Redesigning a minibinder against gamma-glutamylcyclotransferase

The surface that this binder covers on gamma-glutamylcyclotransferase from Paraburkholderia combines a partly nonpolar helix face, a neighboring helix bearing arginines, and several loops. The binder has 66 residues and meets this surface with two helices and a C-terminal tail. All structures and binding effects are predictions, drawn from modelled interfaces rather than measured.

Target sequence: MNSSNEFSYFAYGSNMSVRRIAVRLPSATVVTTGFVTGYKLAFDKLSKKDGSGKCDCEHTGDVGDRVYGVIFSVAHSERLALDTFEGAGKGYEPLSIRVETANGGMYALTYVATKKQPGLLPYHWYKQHVLVGAREANLPEDYVRTIEAVISIDDPDVVRTETELRTYSAG

Starting binder: QRRPLTRQEAAARRLVRASTRLDEVREEMRREGARGDRRLRRADQEAERQLKRAAKIFAEVYGDES

Predicted complex (target, then binder):
């Protein structure tokens, strides 16, 4: 008798959008949204590929700090792929984190940055991935406005910008 | 819609297939219990090799993003 093997995955950055994550994790389905207390959203993860800032769930320990996100259910068979997509061991590390949801707290797998640098800025297209996901999930308006206020910069690679933003084009 | 996969999409799908195959082998090993044999351990080693190869291909295309 085979048992069902799924795990909960908390996405708080560019993977919050169902349209984006479905390409990478075919089994992923939305469970709910929630937040983790004592953390703040930062763009302090250094990208080795392009030098820009990527999302991090930065521990502060301050009860006034929260990071909102989406909890997906993912097949266990896709866990190693998810580790690779998230750069586990290459700038991120997996972490079991307690997420507060409308139905109570639950633990979920997430990934936090290990390769951090102050003063980084995200590219516009990357910030757009985060914003689209936050809006699709109906995260609190004041949280979304905090993301909108983050300073972002032009990616000198115009082709990469077009490629990344094509995710949100019809057809 | 059916269209050619981008290099990025193809790399991601290869990685998911390799991850799924390794999981299948390990589930079969669990079902066999202590009677697991050299065949299943060799299948596990091969599946791990394929996963590492798929991960290398993915990193060449995507890099580190979350």
């Amino acid at each position: 008798m085979n048992s069902s093997n799924e795990f909960s995955y908390f996405a708080y950055g560019s993977n919050m959008s169902v349209r984006r994550i479905a390409v990478r994790l075919p089994s992923a389905t939305v469970v709910t949204t929630g937040f983790v207390t004592g953390y703040k959203l930062a763009f302090d993860k250094l990208s080795k590929k392009d030098g820009s800032g990527k999302c991090d769930c930065e521990h502060t320990g301050d009860v006034g700090d929260r990071v909102y996100g989406v909890i997906f259910s993912v097949a266990h068979s896709e866990r190693l792929a998810l580790d690779t997509f998230e750069g586990a061991g290459k700038g991120y590390e997996p972490l079991s984190i307690r997420v507060e949801t409308a139905n109570g707290g639950m633990y979920a797998l997430t990934y936090v940055a290990t390769k951090k640098q102050p003063g980084l800025l995200p590219y516009h297209w990357y910030k757009q991935h985060v914003l689209v996901g936050a809006r699709e999930a109906n995260l609190p308006e004041d949280y979304v406005r905090t993301i909108e206020a983050v300073i972002s910069i032009d990616d000198p690679d115009v082709v990469r910008t077009e490629t990344e933003l094509r995710t949100y084009s019809a057809g | 819609q059916r269209r050619p996969l981008t290099r990025q999409e193809a790399a991601a799908r290869r990685l998911v297939r390799a991850s799924t195959r390794l999981d299948e082998v390990r589930e079969e090993m669990r079902r066999e219990g202590a009677r697991g044999d050299r065949r299943l351990r060799r299948a596990d080693q091969e599946a791990e090799r394929q996963l590492k190869r798929a991960a290398k291909i993915f990193a060449e295309v995507y890099g580190d993003e979350s």

Each trial mutates the best design so far, and its mutations are carried forward only if predicted binding improves.

In trial 1, with Y62F+E65T, predicted binding goes down sharply. Beforehand, binder Y62 rests against target R24, and binder E65 forms salt bridges with target R20 and R24. The mutations remove a hydroxyl and a negative charge, but the variant cannot be placed reliably on the target, so the cause is unclear.

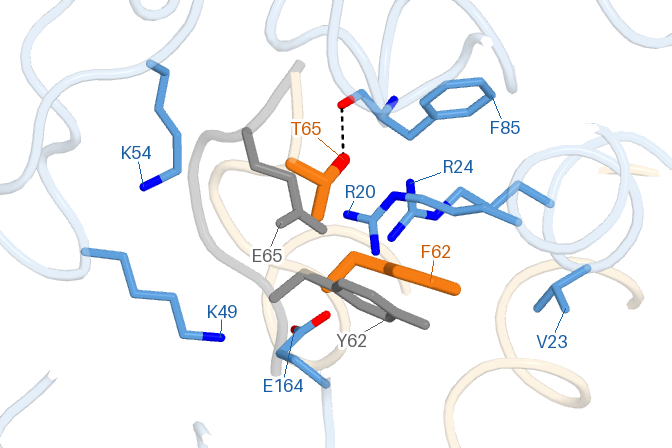
Binder Y62F+E65T near target R20, R24 and K49, with old side chains in gray, new ones in orange and target residues in blue. The close-ups each come from a single predicted structure, whose polar contacts are dashed; the text follows the consensus of the predictions, so the two can differ.

In trial 2, R3H+L15D is predicted to be a far weaker binder than the starting design. Binder R3, in the N-terminal loop, hardly reaches the target, whereas L15 in the first helix lies against target A81, T84 and F85. No dependable complex emerges. Burying a carboxylate in that largely nonpolar patch is a plausible cause, although L15D is not tested alone.

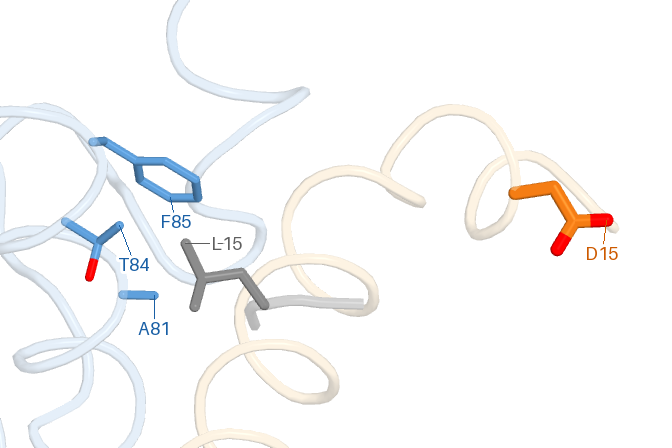
Binder L15D, laid onto the earlier design's pose, beside target A81, T84 and F85.

Next to the best design so far, the L51I+Y62E variant of trial 3 is expected to bind about equally well. In the binder's second helix, I51 draws away from target L80, while E62 replaces packing against target R24 with a salt bridge. It also sits near the like charge of target E164, so gains and losses may cancel.

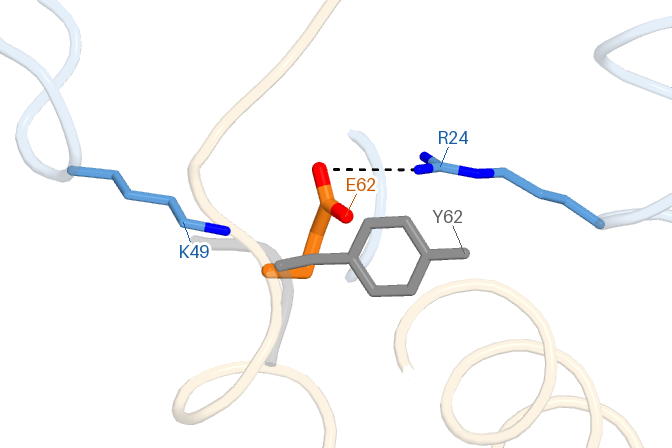
Binder Y62E with target R24 and K49.

In trial 4, the E60K+E65I mutations leave predicted affinity about the same. Binder position 60, in the second helix, goes from grazing target K49 to forming a backbone hydrogen bond with it. Binder I65 exchanges the arginine salt bridges for nonpolar contact with target F85, which suggests that those bridges are replaceable.

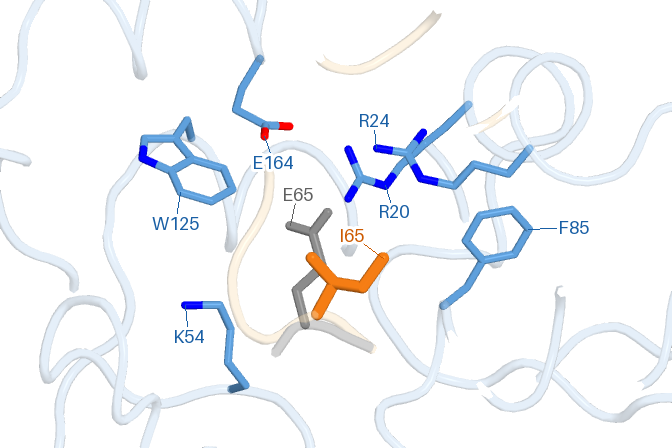
Binder E65I with target R20, R24 and F85.

With D64M, in trial 5, computed binding stays roughly where it was. The tail aspartate forms a salt bridge with target K45 and a hydrogen bond with target S47, whereas methionine only brushes the surface. These polar contacts apparently add little, perhaps because water competes for them.

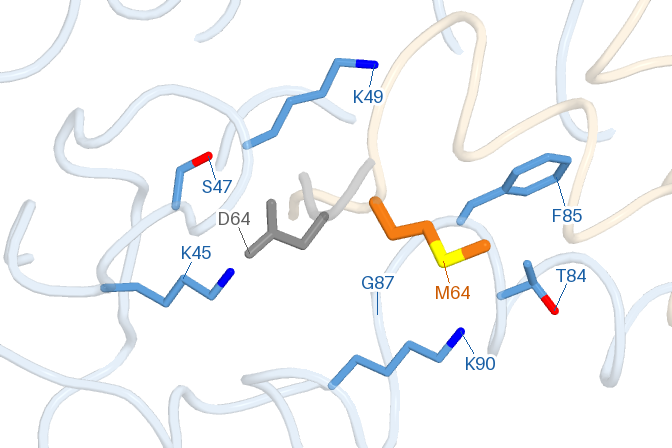
Binder D64M with target K45, S47 and F85.

Trial 6, A12M+S66V, yields a much weaker binder in the prediction. Binder A12, in the first helix, fits against target F85, and the terminal S66 hydrogen-bonds with target S14, E86 and Y126. Both side chains grow, but without a trustworthy model of the complex neither can be singled out.

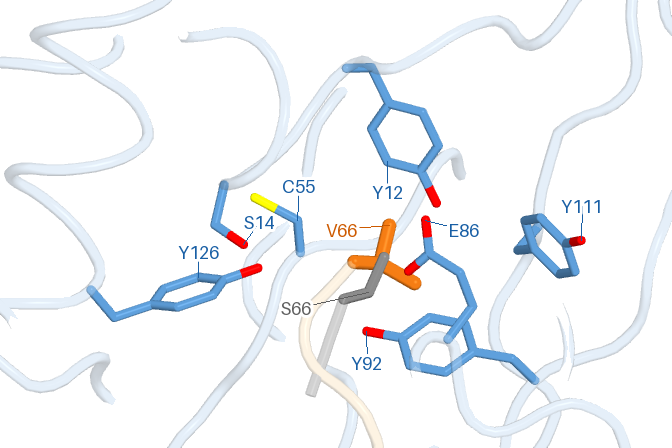
Binder S66V with target S14, E86, Y92 and Y126.

Compared with the best design so far, the R3T+V16K+S66Y variant of trial 7 is predicted to bind far worse. Binder V16, in the first helix, nestles among target P26, E78 and F85. Lysine brings length and charge to that spot, and tyrosine adds bulk at the tail's end. Either could interfere, but the variant's placement is too uncertain to tell.

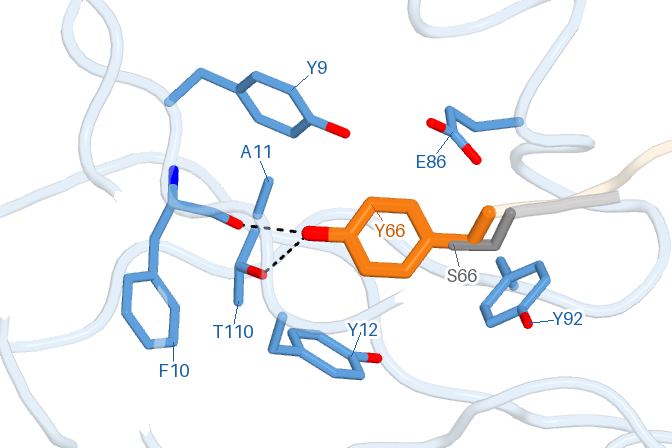
Binder S66Y with target Y12, E86 and Y92.

In trial 8, L15F+F58Y+E60Y severely compromises predicted affinity. Binder L15 and F58 converge on target F85 from different helices, while binder E60 skims target K49. Larger side chains might crowd the shared patch, though no reliable structure is available to show it.

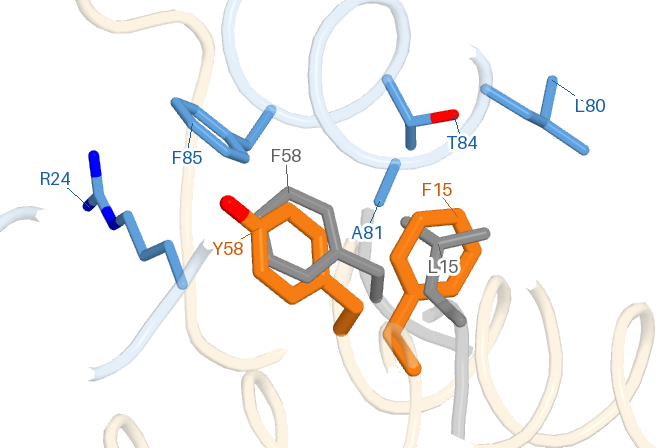
Binder L15F+F58Y with target A81, T84 and F85.

With D23H, in trial 9, predicted binding goes up. In the binder's first helix, aspartate hydrogen-bonds to target H76 and touches S77, whereas histidine lies against both. A largely neutral ring seems to suit this site better than a carboxylate. D23H is carried forward.

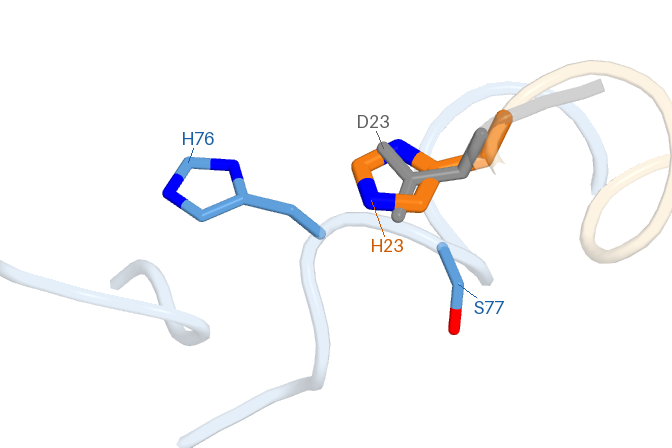
Binder D23H with target H76 and S77.

As a variant of that design, A12F+T20F in trial 10 is a far weaker predicted binder. Binder F20 keeps threonine's contacts with target S77, and binder F12 reaches beyond target F85 to V23 and R24. The contacts do not explain the loss, although strain from fitting a ring in place of a methyl group is possible.

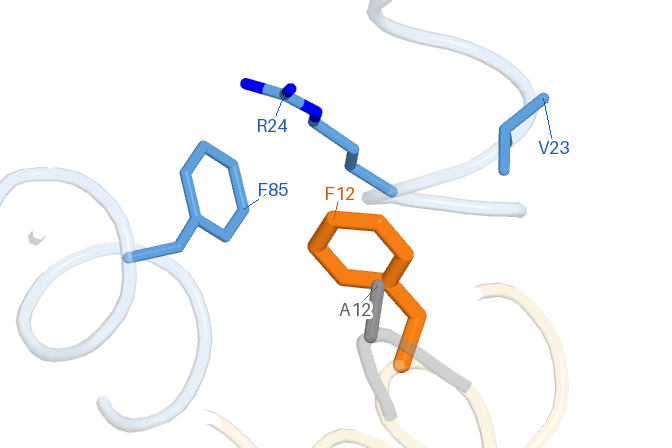
Binder A12F with target V23, R24 and F85.

Next to the best design so far, the H23Y+D64S+S66V variant of trial 11 is modelled to bind better. Binder Y23 keeps a ring against target H76 and S77, and binder S64 gives up the links to target K45 and S47. Binder V66 retains backbone hydrogen bonds to target S14 and Y126 while extending its packing from target Y92 to Y12 and E86. That snugger fit may help, but the credit cannot be divided, and all three mutations are kept. Since valine is tolerated here, A12M becomes the likelier culprit in trial 6.

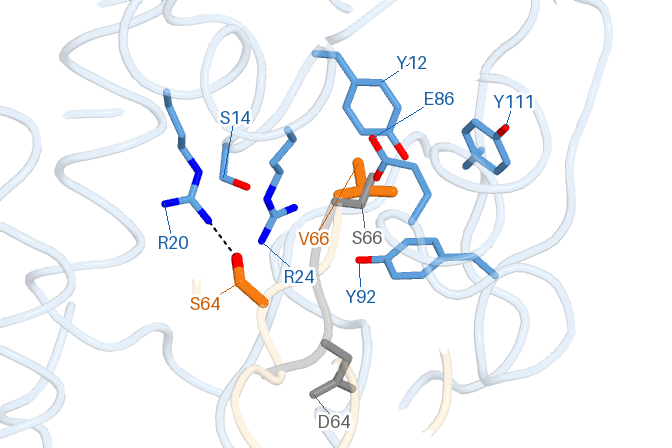
Binder D64S+S66V with target Y12, S14, R20, E86 and Y92.

In trial 12, the V66P mutation essentially spares predicted affinity. Proline still touches target E86 and Y92 but lacks a backbone NH, and this position's hydrogen bonds disappear. New ones from binder E65 to target S47 and K48 may compensate. Valine stays.

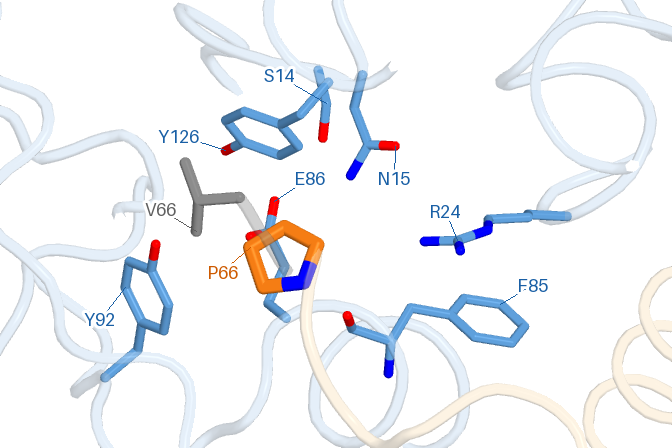
Binder V66P with target S14, E86, Y92 and Y126.

With E9F, in trial 13, computed binding hardly moves. Glutamate and phenylalanine both lean on target V23 from the binder's first helix, so the ring seems to offer little extra.

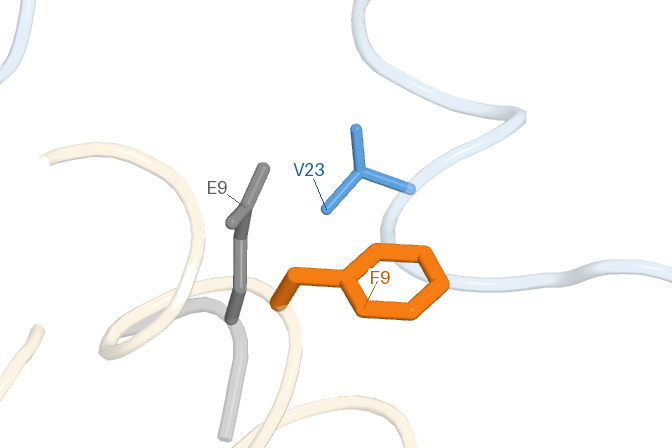
Binder E9F with target V23.

In trial 14, L22M+Y23R+V61T is expected to be a much weaker binder than the best design so far. Binder M22 gains firmer contact with target L80, and binder T61 loses a marginal contact with target K49. Binder R23 still meets target H76 and S77 and adds a hydrogen bond to H76. Nothing here clearly accounts for the drop, though losing the ring at position 23 is one candidate.

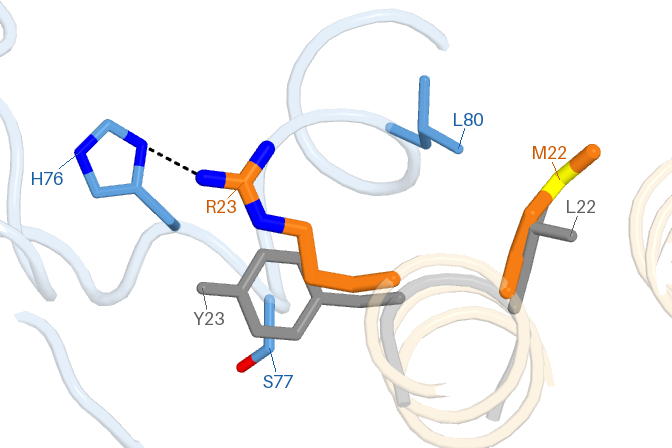
Binder L22M+Y23R with target H76, S77 and L80.

Set beside the best design so far, the F58Y+A59R variant of trial 15 is predicted to bind better. In the binder's second helix, Y58 keeps the contact with target F85 and adds T84. Binder A59 only grazes target K49, whereas R59 lies along target K90, presumably through its hydrocarbon segment, since both are positive. Broader packing may explain the gain, and both mutations are carried forward.

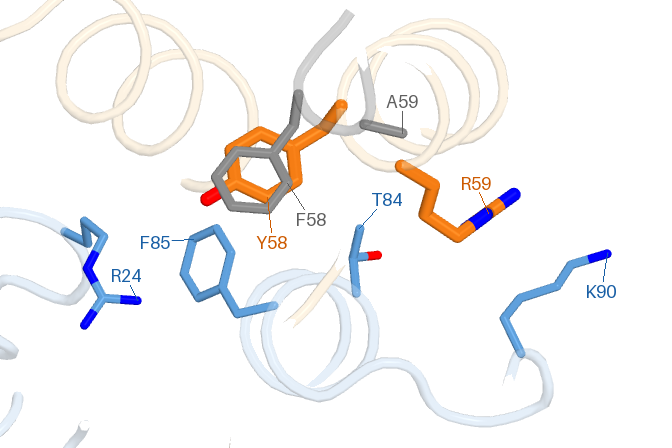
Binder F58Y+A59R with target T84, F85 and K90.

In trial 16, S19N+V66Y greatly reduces predicted affinity. Binder S19, in the first helix, hydrogen-bonds to the backbone of target S77, while asparagine bonds instead to target E78 and the R24 backbone. Binder Y66 loses valine's contacts with target Y12 and S14. The whole binder shifts, and its A12 and V16 leave target F85, suggesting that one or both larger side chains fit poorly.

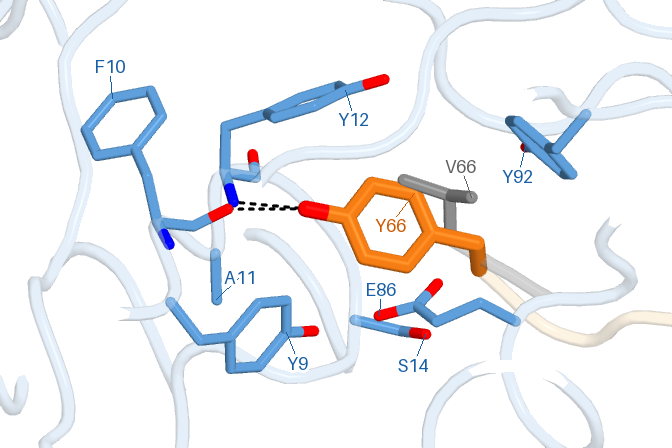
Binder V66Y with target Y12, S14, E86 and Y92.

With A55L, in trial 17, predicted binding falls steeply. Both side chains touch target T84 from the second helix, but with leucine, binder R59, E60 and V66 lose contacts with target K90, K49 and Y12, respectively. The extra bulk probably pushes the helix and tail out of position.

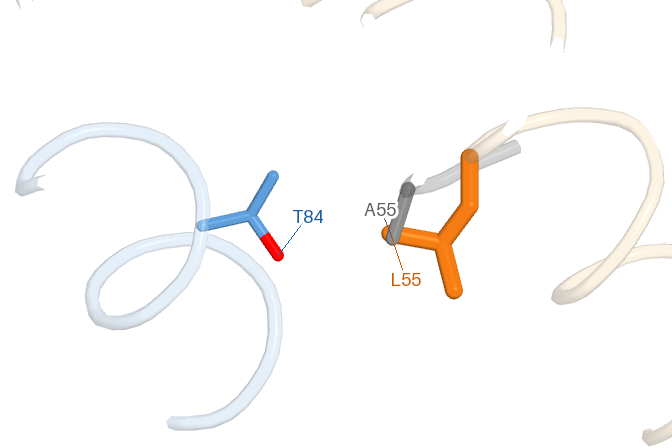
Binder A55L with target T84.

The best design overall comes from trial 15. It carries D23Y+F58Y+A59R+D64S+S66V relative to the start and is predicted to bind far better, with a confidently modelled interface.

Final binder: QRRPLTRQEAAARRLVRASTRLYEVREEMRREGARGDRRLRRADQEAERQLKRAAKIYREVYGSEV

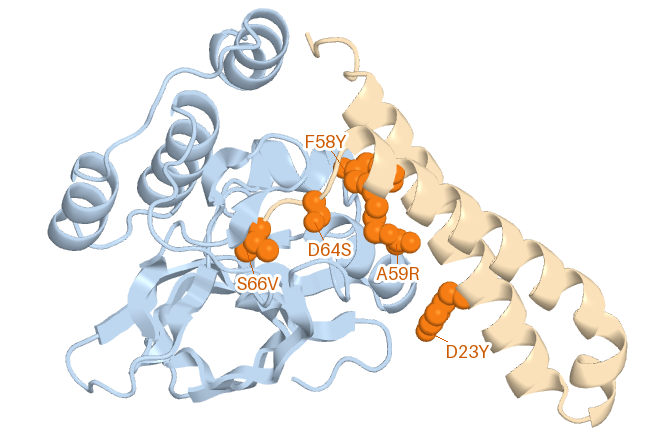
The final complex, with the target in pale blue, the binder in pale orange and side chains that differ from the start as orange spheres.

The predictions favor a binder that covers target A81, T84 and F85 with closely fitting nonpolar side chains: A12, L15 and V16 from the first helix, and a small A55 and aromatic Y58 from the second, the tyrosine accompanied by R59. They also favor keeping binder S19 bonded to the backbone of target S77, with a ring at binder position 23 against target H76 and S77. At binder position 66, a compact valine or proline suits the site beside target E86 and Y92. Binder positions 9, 62, 64 and 65 accept some quite different side chains, and the tail's salt bridges appear optional.

The clearest thing to avoid is bulk at binder position 55. Large residues at 12, charge at 15 or 16, asparagine at 19 and tyrosine at 66 also accompany large predicted losses, though each is seen only alongside other mutations.